# Fitting an antibody to a DUF4176 protein

How can an antibody grip a surface that mixes oily side chains with polar groups and exposed backbone? Burying the former is usually favorable, while the latter need new partners once water is displaced. This is the problem posed by the loops, strands and helices of a site on a DUF4176 domain-containing protein from Erysipelotrichales.

Target sequence: MLKEGTMVYFLMNGYVMSGQIMNVEGNEKEYTFSIEGYSGCEGPHVIYSNQIHYTVFLSQQEAEKYKDNPQMYLAAYC

Starting antibody Fv: VH: QVQLQQPGSELVRPGASVKLSCKASGYNFKNTYMHWVKQRPGQGLEWIGNILYFDGETNYNEKFKRKATLTVDTSSNTAYMELSSLTSEDSAVYFCTVDGLEYWGQGTSVTVSS VL: DVVMTQTPLSLPVSLGDQASISCRSSQSLLFIPGINLLHWYLQKPGQSPKLLIYKASNRHSGVPDRFSGSGSGTDFTLKISRVEAEDLGVYFCSQGLQKPVTFGGGTKLEIK

Backbone model:
């Protein structure tokens, strides 16, 4: 379970972006959080823990692997 | 607390243009899309498009691509939508909304009248 | 464009009744397992839409627990267990999965 203030990484417009997580709610198995300063087309600013390693990444290097894969972009669905 | 301030109304003539503003406060806009939504009286909601504050990149509903132009002024946290070549079909309330359409302005009522 | 079809168009109720509103999409709204990008809004006369339910089943902050959302894929439902006067207005569903964002035509919840 990620702690509040943890830096996460995501892809937007071909760039790796980053932000600190906040509003962590839930348990070790299933939790949600927000990324400071992020919003997109998919509704409220809530990220699900099952998006970790999919559209939200724990390092810049991890996110960079997927620059050419639109399915791994956090904002790609607008 | 997020606030989106829009002017209440605009009265404009057919064929003219109007530039609508949406001043945002209480929100970190670095990675934020500002969206614009049209509502004609007695009709549903239509998404016009959005703009990313970070780099000004826009996404438009094809229906509005030749009607609307979205811009931002990051120094004032103000988003703009310009509507061109106005007709009676453009008379509507226009909302700005952020955070995946979570927070909405109160809308600007645009009346196109000769 | 993803077509969002709401039924009914008008839903007359008495205060205290249960209300149920259907939203159907022309394409699946499943983003990743367990997450559907379907949202519900209430618009009262002269006001902007207010978010009620996001991602099919999650109540927005301050929304009473008499509101619930369910469904997945293409079929979604908003339920109000005991309608109160403050619940009257027009309800819209929306999808945020594919550009353009599209909305249902609305359901007017009104007193019989």

All structures and binding outcomes here are computational estimates, and none has been measured. The prefixes H: and L: mark the antibody's heavy and light chains, and unprefixed residue numbers belong to the target. Numbering is sequential along each chain.

## The light-chain loops and CDR-H3

What happens with L:Phe31 to Tyr and L:Gly96 to Ile? The phenylalanine grazes Glu42, Gln51 and Thr55, and the glycine grazes Cys41 and Tyr77. Computed binding stays about level, so the starting design remains the current lead. The tyrosine hydrogen-bonds to Thr55 and the Tyr73 backbone, and the isoleucine meets Glu42, but lost heavy-chain bonds to Ser39 may offset these gains.

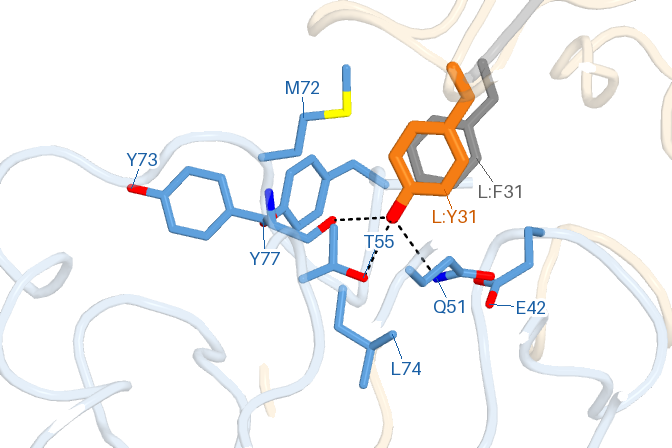
L:Phe31 to Tyr, with the old side chain gray, the new one orange, and target residues including Thr55 and Tyr73 blue. In every panel, a dashed line is a polar contact in that particular model; the description keeps to bonds found in a majority of the models.

How do H:Asp99 to Gly and H:Gly100 to His fare, given that the original backbones hydrogen-bond to Ser39 and Gly40, respectively? Predicted affinity falls. No reliable binding arrangement emerges, perhaps because moving the flexible glycine reshapes the loop.

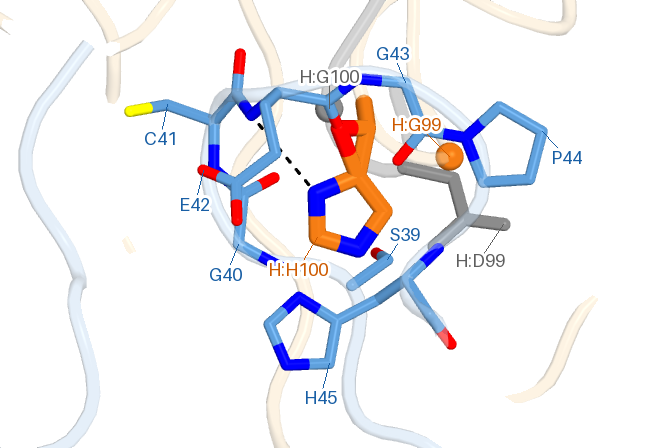
H:Asp99 to Gly and H:Gly100 to His, beside Ser39 through His45.

H:Asn28 rests against Gly37, while L:Gly96 brushes Cys41 and Tyr77. What follows from H:Asn28 to Phe with L:Gly96 to Glu? Computed binding goes down, and the antibody's placement is uncertain. Repulsion between the new glutamate and Glu42 is one possible cause.

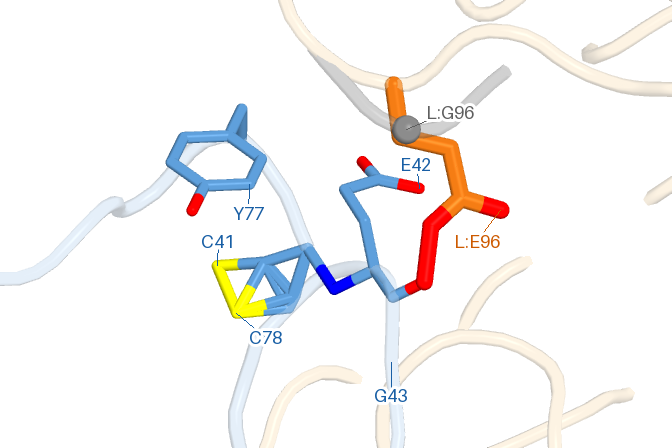
L:Gly96 to Glu, near Cys41, Glu42 and Tyr77.

What about H:Asn28 to Thr with H:Asp99 to His, replacing residues that touch Gly37 and Ser39? Predicted affinity falls, leaving no trustworthy contacts to explain why.

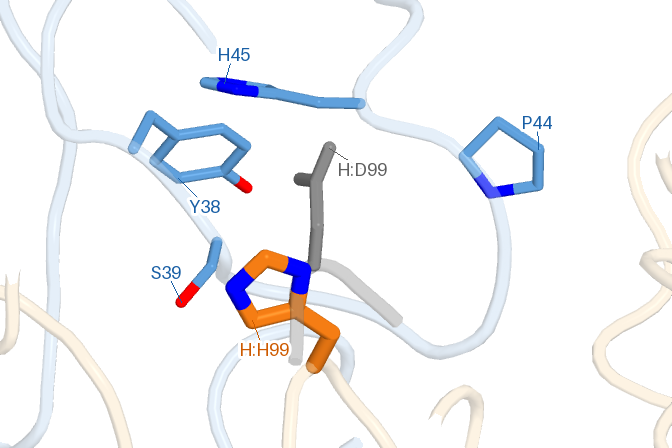
H:Asp99 to His, near Ser39 and His45.

## The target's strands and C-terminal end

H:Asp55 has no consistent partner, and L:Lys99 lies against Cys78. What do H:Asp55 to Leu and L:Lys99 to Trp do? Computed binding goes up sharply, and this design becomes the current lead. The antibody shifts, setting the leucine against Tyr15 and Met17 and the tryptophan against Ala76. Trading charges for hydrophobic groups probably makes these surfaces easier to bury, though neither substitution can take sole credit.

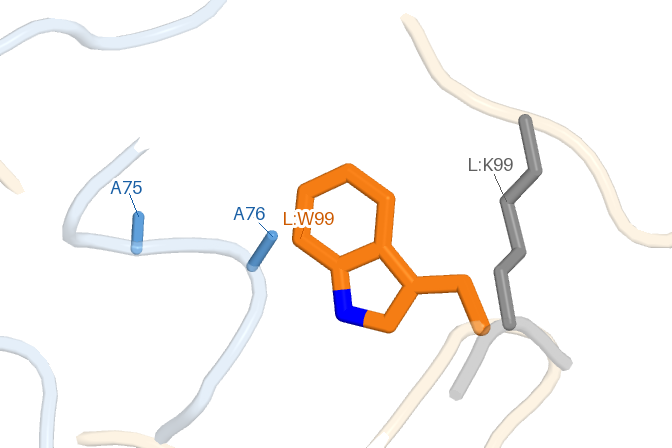
L:Lys99 to Trp, near Ala75 and Ala76, with the old binder superimposed on the new pose.

H:Asn31 touches Phe10 and Tyr38, while L:Ile32 nestles among Tyr48, Asn50, Gln51 and Tyr54. How does the interface respond to H:Asn31 to Tyr and L:Ile32 to Ser? Predicted affinity falls steeply, and the complex cannot be modelled confidently. Serine may be too small and polar to replace isoleucine, or the tyrosine may fit poorly.

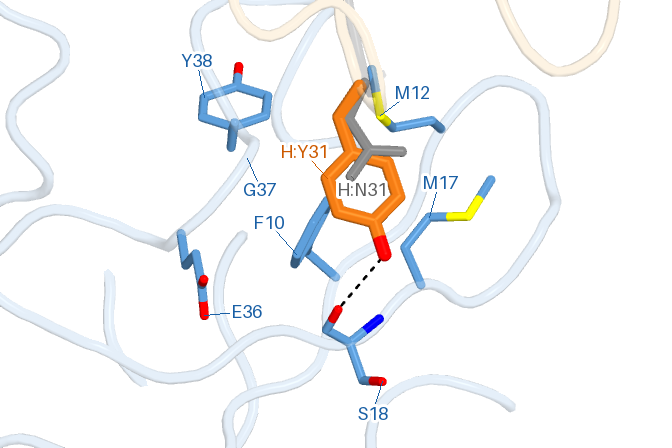
H:Asn31 to Tyr, near Phe10, Met17 and Tyr38.

## CDR-H1 and the loop around Ser39

What comes of H:Asn28 to Thr with H:Tyr33 to Thr? The asparagine now only skims Gly37 and Ser39, whereas the tyrosine contacts Met12 and Ala75 and hydrogen-bonds to Asn13. Computed binding is essentially unchanged, and neither substitution is kept. H:Thr28 has no steady partner and H:Thr33 just reaches Met12. New contacts elsewhere, including H:Leu52 against Asn13, may compensate.

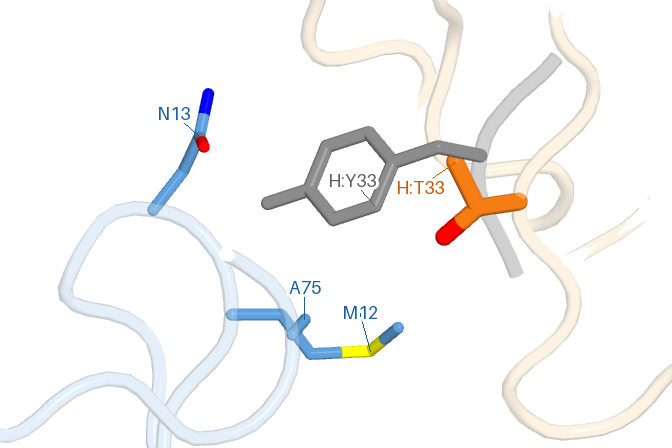
H:Tyr33 to Thr, beside Met12, Asn13 and Ala75.

H:Asn31 still meets Phe10 and Tyr38, and H:Thr58 grazes Asn13. Where do H:Asn31 to Gly and H:Thr58 to Pro take the design? Predicted affinity rises, and both join the current lead. The glycine makes a backbone hydrogen bond with Ser39, as does neighboring H:Lys30, while the proline remains at the edge of Asn13. Glycine may let CDR-H1 settle differently, and proline may stiffen CDR-H2.

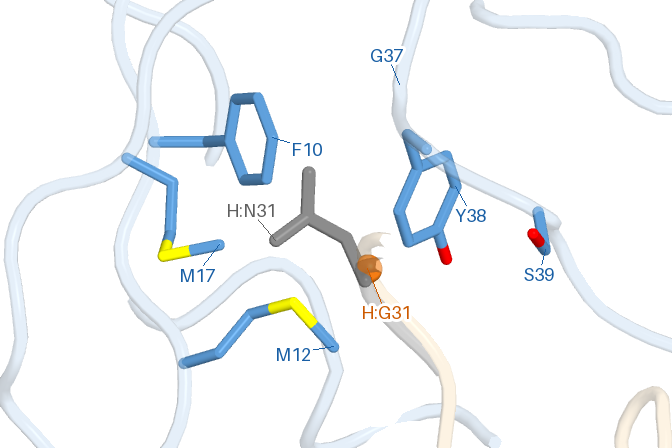
H:Asn31 to Gly, near Phe10, Tyr38 and Ser39.

With H:Gly31 bonded to Ser39 and L:Phe31 against Gln51, Tyr54 and Tyr77, what is the effect of H:Gly31 to Asn and L:Phe31 to Leu? Computed binding goes down. The leucine keeps the same partners, and the asparagine touches Phe10, Met17 and Tyr38 while bonding through its backbone to Gly37 and Ser39. H:Lys30 loses its Ser39 bond, but the contacts do not clearly explain the decline.

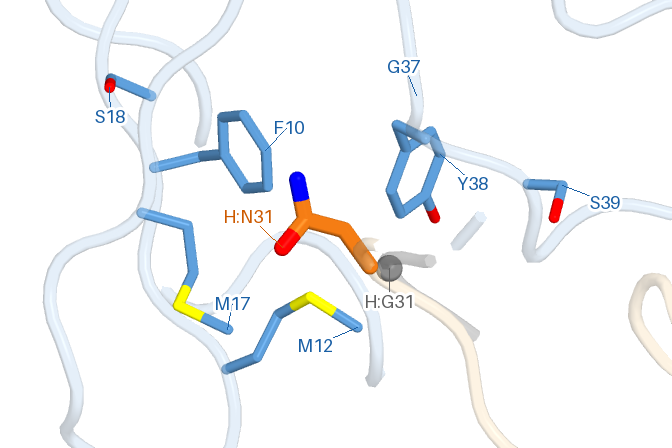
H:Gly31 to Asn, near Phe10, Met17 and Gly37 through Ser39.

## Around Glu42 and Tyr77

L:His39 lies against Glu42, and L:Leu97 against Tyr77. What results from L:His39 to Glu with L:Leu97 to Val? There is a large fall in predicted affinity, with no dependable structure. The new carboxylate could repel Glu42, and the shorter valine might cover less of Tyr77.

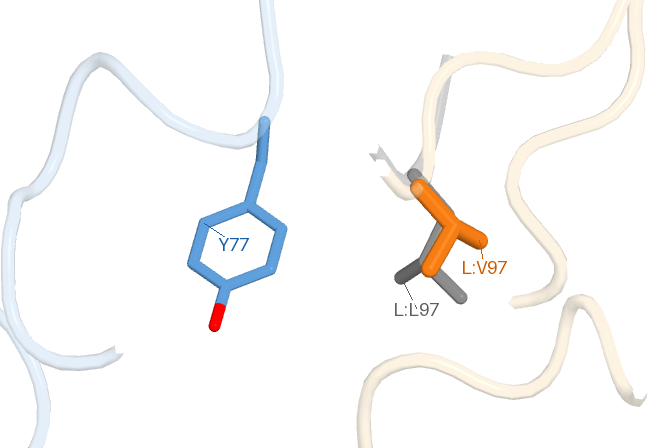
L:Leu97 to Val, beside Tyr77, with the variant overlaid on the earlier pose.

H:Asp99 now hydrogen-bonds to His45 and the backbones of Cys41 and Glu42, while L:Trp99 touches Ala75. How do H:Asp99 to His and L:Trp99 to Lys play out? Computed binding goes far down. The histidine rests on Ser39 without those bonds, and the lysine meets Tyr77. Both the broken polar network and the missing tryptophan ring could contribute.

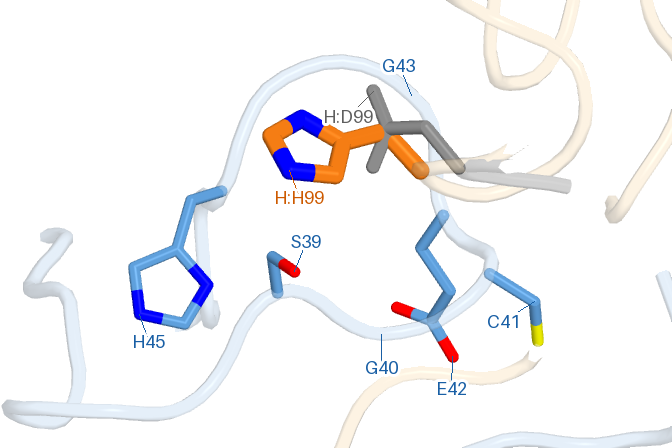
H:Asp99 to His, near Ser39, Cys41, Glu42 and His45.

## The Met17 and Tyr48 surfaces

What do H:Gly31 to Phe and H:Tyr33 to Val bring? The glycine bonds to the Ser39 backbone, and the tyrosine engages Met12, Asn13 and Ala75. Predicted affinity rises, making this the current lead. The phenylalanine contacts Phe10, Met12, Met17, Gly37 and Tyr38, with a backbone bond to Gly37, while the valine only brushes Met12. A nonpolar ring plausibly suits these aromatic and methionine side chains, although the trial does not separate the two substitutions.

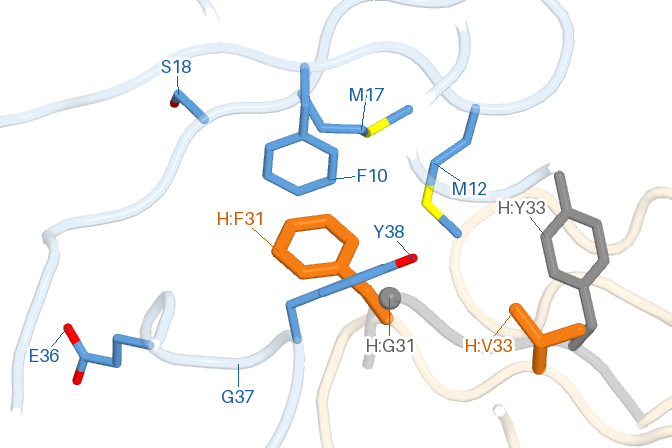
H:Gly31 to Phe and H:Tyr33 to Val, near Phe10, Met12, Met17 and Tyr38.

H:Leu55 covers Met12, Tyr15 and Met17, and framework residue L:Tyr54 meets Gly43 and Pro44. What happens with H:Leu55 to Gly and L:Tyr54 to Phe? Computed binding goes down sharply. The glycine scarcely reaches Tyr15, and the phenylalanine retains only Gly43. Lost hydrophobic packing is the likely cost, possibly at both sites.

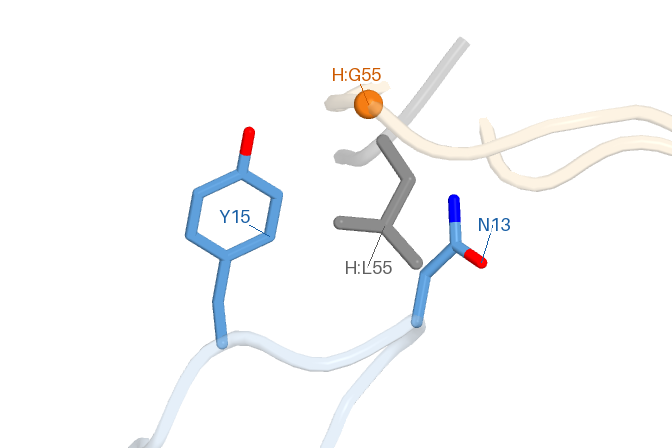
H:Leu55 to Gly, near Asn13 and Tyr15, with the old binder superimposed on the new pose.

How about L:Pro33 to His and L:Leu97 to Ile, where the proline grazes Asn50 and the leucine leans on Tyr77? Predicted affinity falls a long way, and the binding arrangement is unresolved. Proline may be shaping CDR-L1, or L:97 may poorly tolerate branching next to the backbone, a feature isoleucine shares with the valine tried earlier.

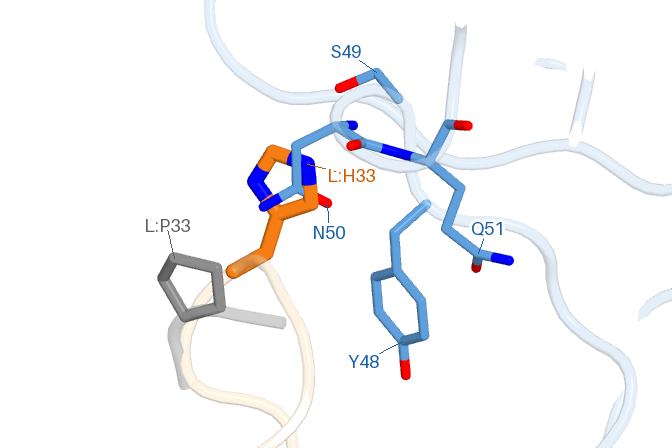
L:Pro33 to His, near Tyr48 through Gln51, with the variant overlaid on the earlier pose.

H:Phe31 sits in the patch around Phe10 and Met17, and H:Phe54 also touches Met17. What follows from H:Phe31 to Asn and H:Phe54 to Tyr? Computed binding goes down. The asparagine keeps the backbone bond to Gly37 but loses the packing, and the tyrosine finds no steady partner. Added hydrogen bonds to Asn13 apparently cannot make up for the lost nonpolar contact.

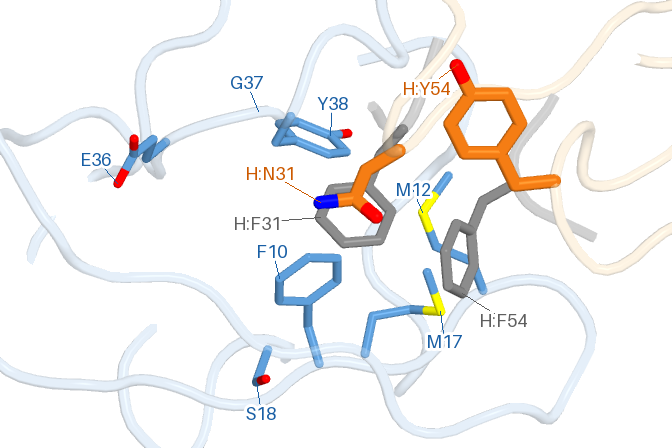
H:Phe31 to Asn and H:Phe54 to Tyr, near Phe10, Met17 and Gly37.

## The whole interface

The best design carries H:Asn31 to Phe, H:Tyr33 to Val, H:Asp55 to Leu, H:Thr58 to Pro and L:Lys99 to Trp. Its predicted affinity is far above the starting design's, and its interface is modelled with confidence.

Final sequence: VH: QVQLQQPGSELVRPGASVKLSCKASGYNFKFTVMHWVKQRPGQGLEWIGNILYFLGEPNYNEKFKRKATLTVDTSSNTAYMELSSLTSEDSAVYFCTVDGLEYWGQGTSVTVSS VL: DVVMTQTPLSLPVSLGDQASISCRSSQSLLFIPGINLLHWYLQKPGQSPKLLIYKASNRHSGVPDRFSGSGSGTDFTLKISRVEAEDLGVYFCSQGLQWPVTFGGGTKLEIK

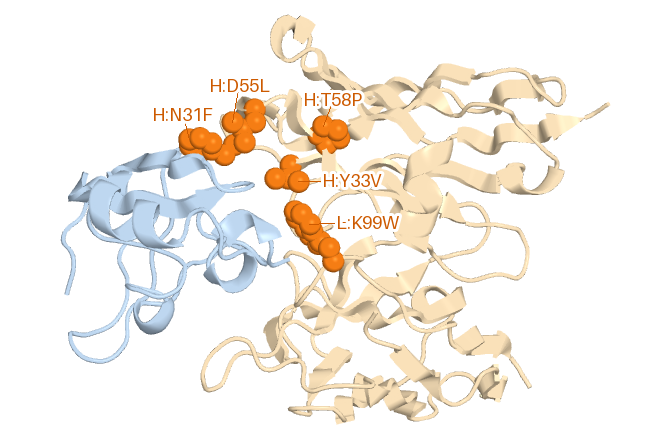
The final complex, with the target pale blue, the binder pale orange and side chains that differ from the start as orange spheres.

What does this target want? Because substitutions come in pairs, preferences at single positions remain inferences. The predictions favor hydrophobic cover for Phe10, Met12, Tyr15 and Met17, supplied by H:Phe31, H:Phe54 and H:Leu55. On the light chain, they favor L:Trp99 against Ala76, L:Leu97 against Tyr77, and nonpolar L:Phe31 and L:Ile32 around Gln51 and Tyr54. They also favor retaining H:Asp99 and H:Gly100 near His45, and L:Pro33 in its loop, while H:33 can do without a ring.

The predictions disfavor designs that put new acids near Glu42, replace H:Asp99 with histidine or glycine, or exchange the hydrophobic anchors for small or polar residues.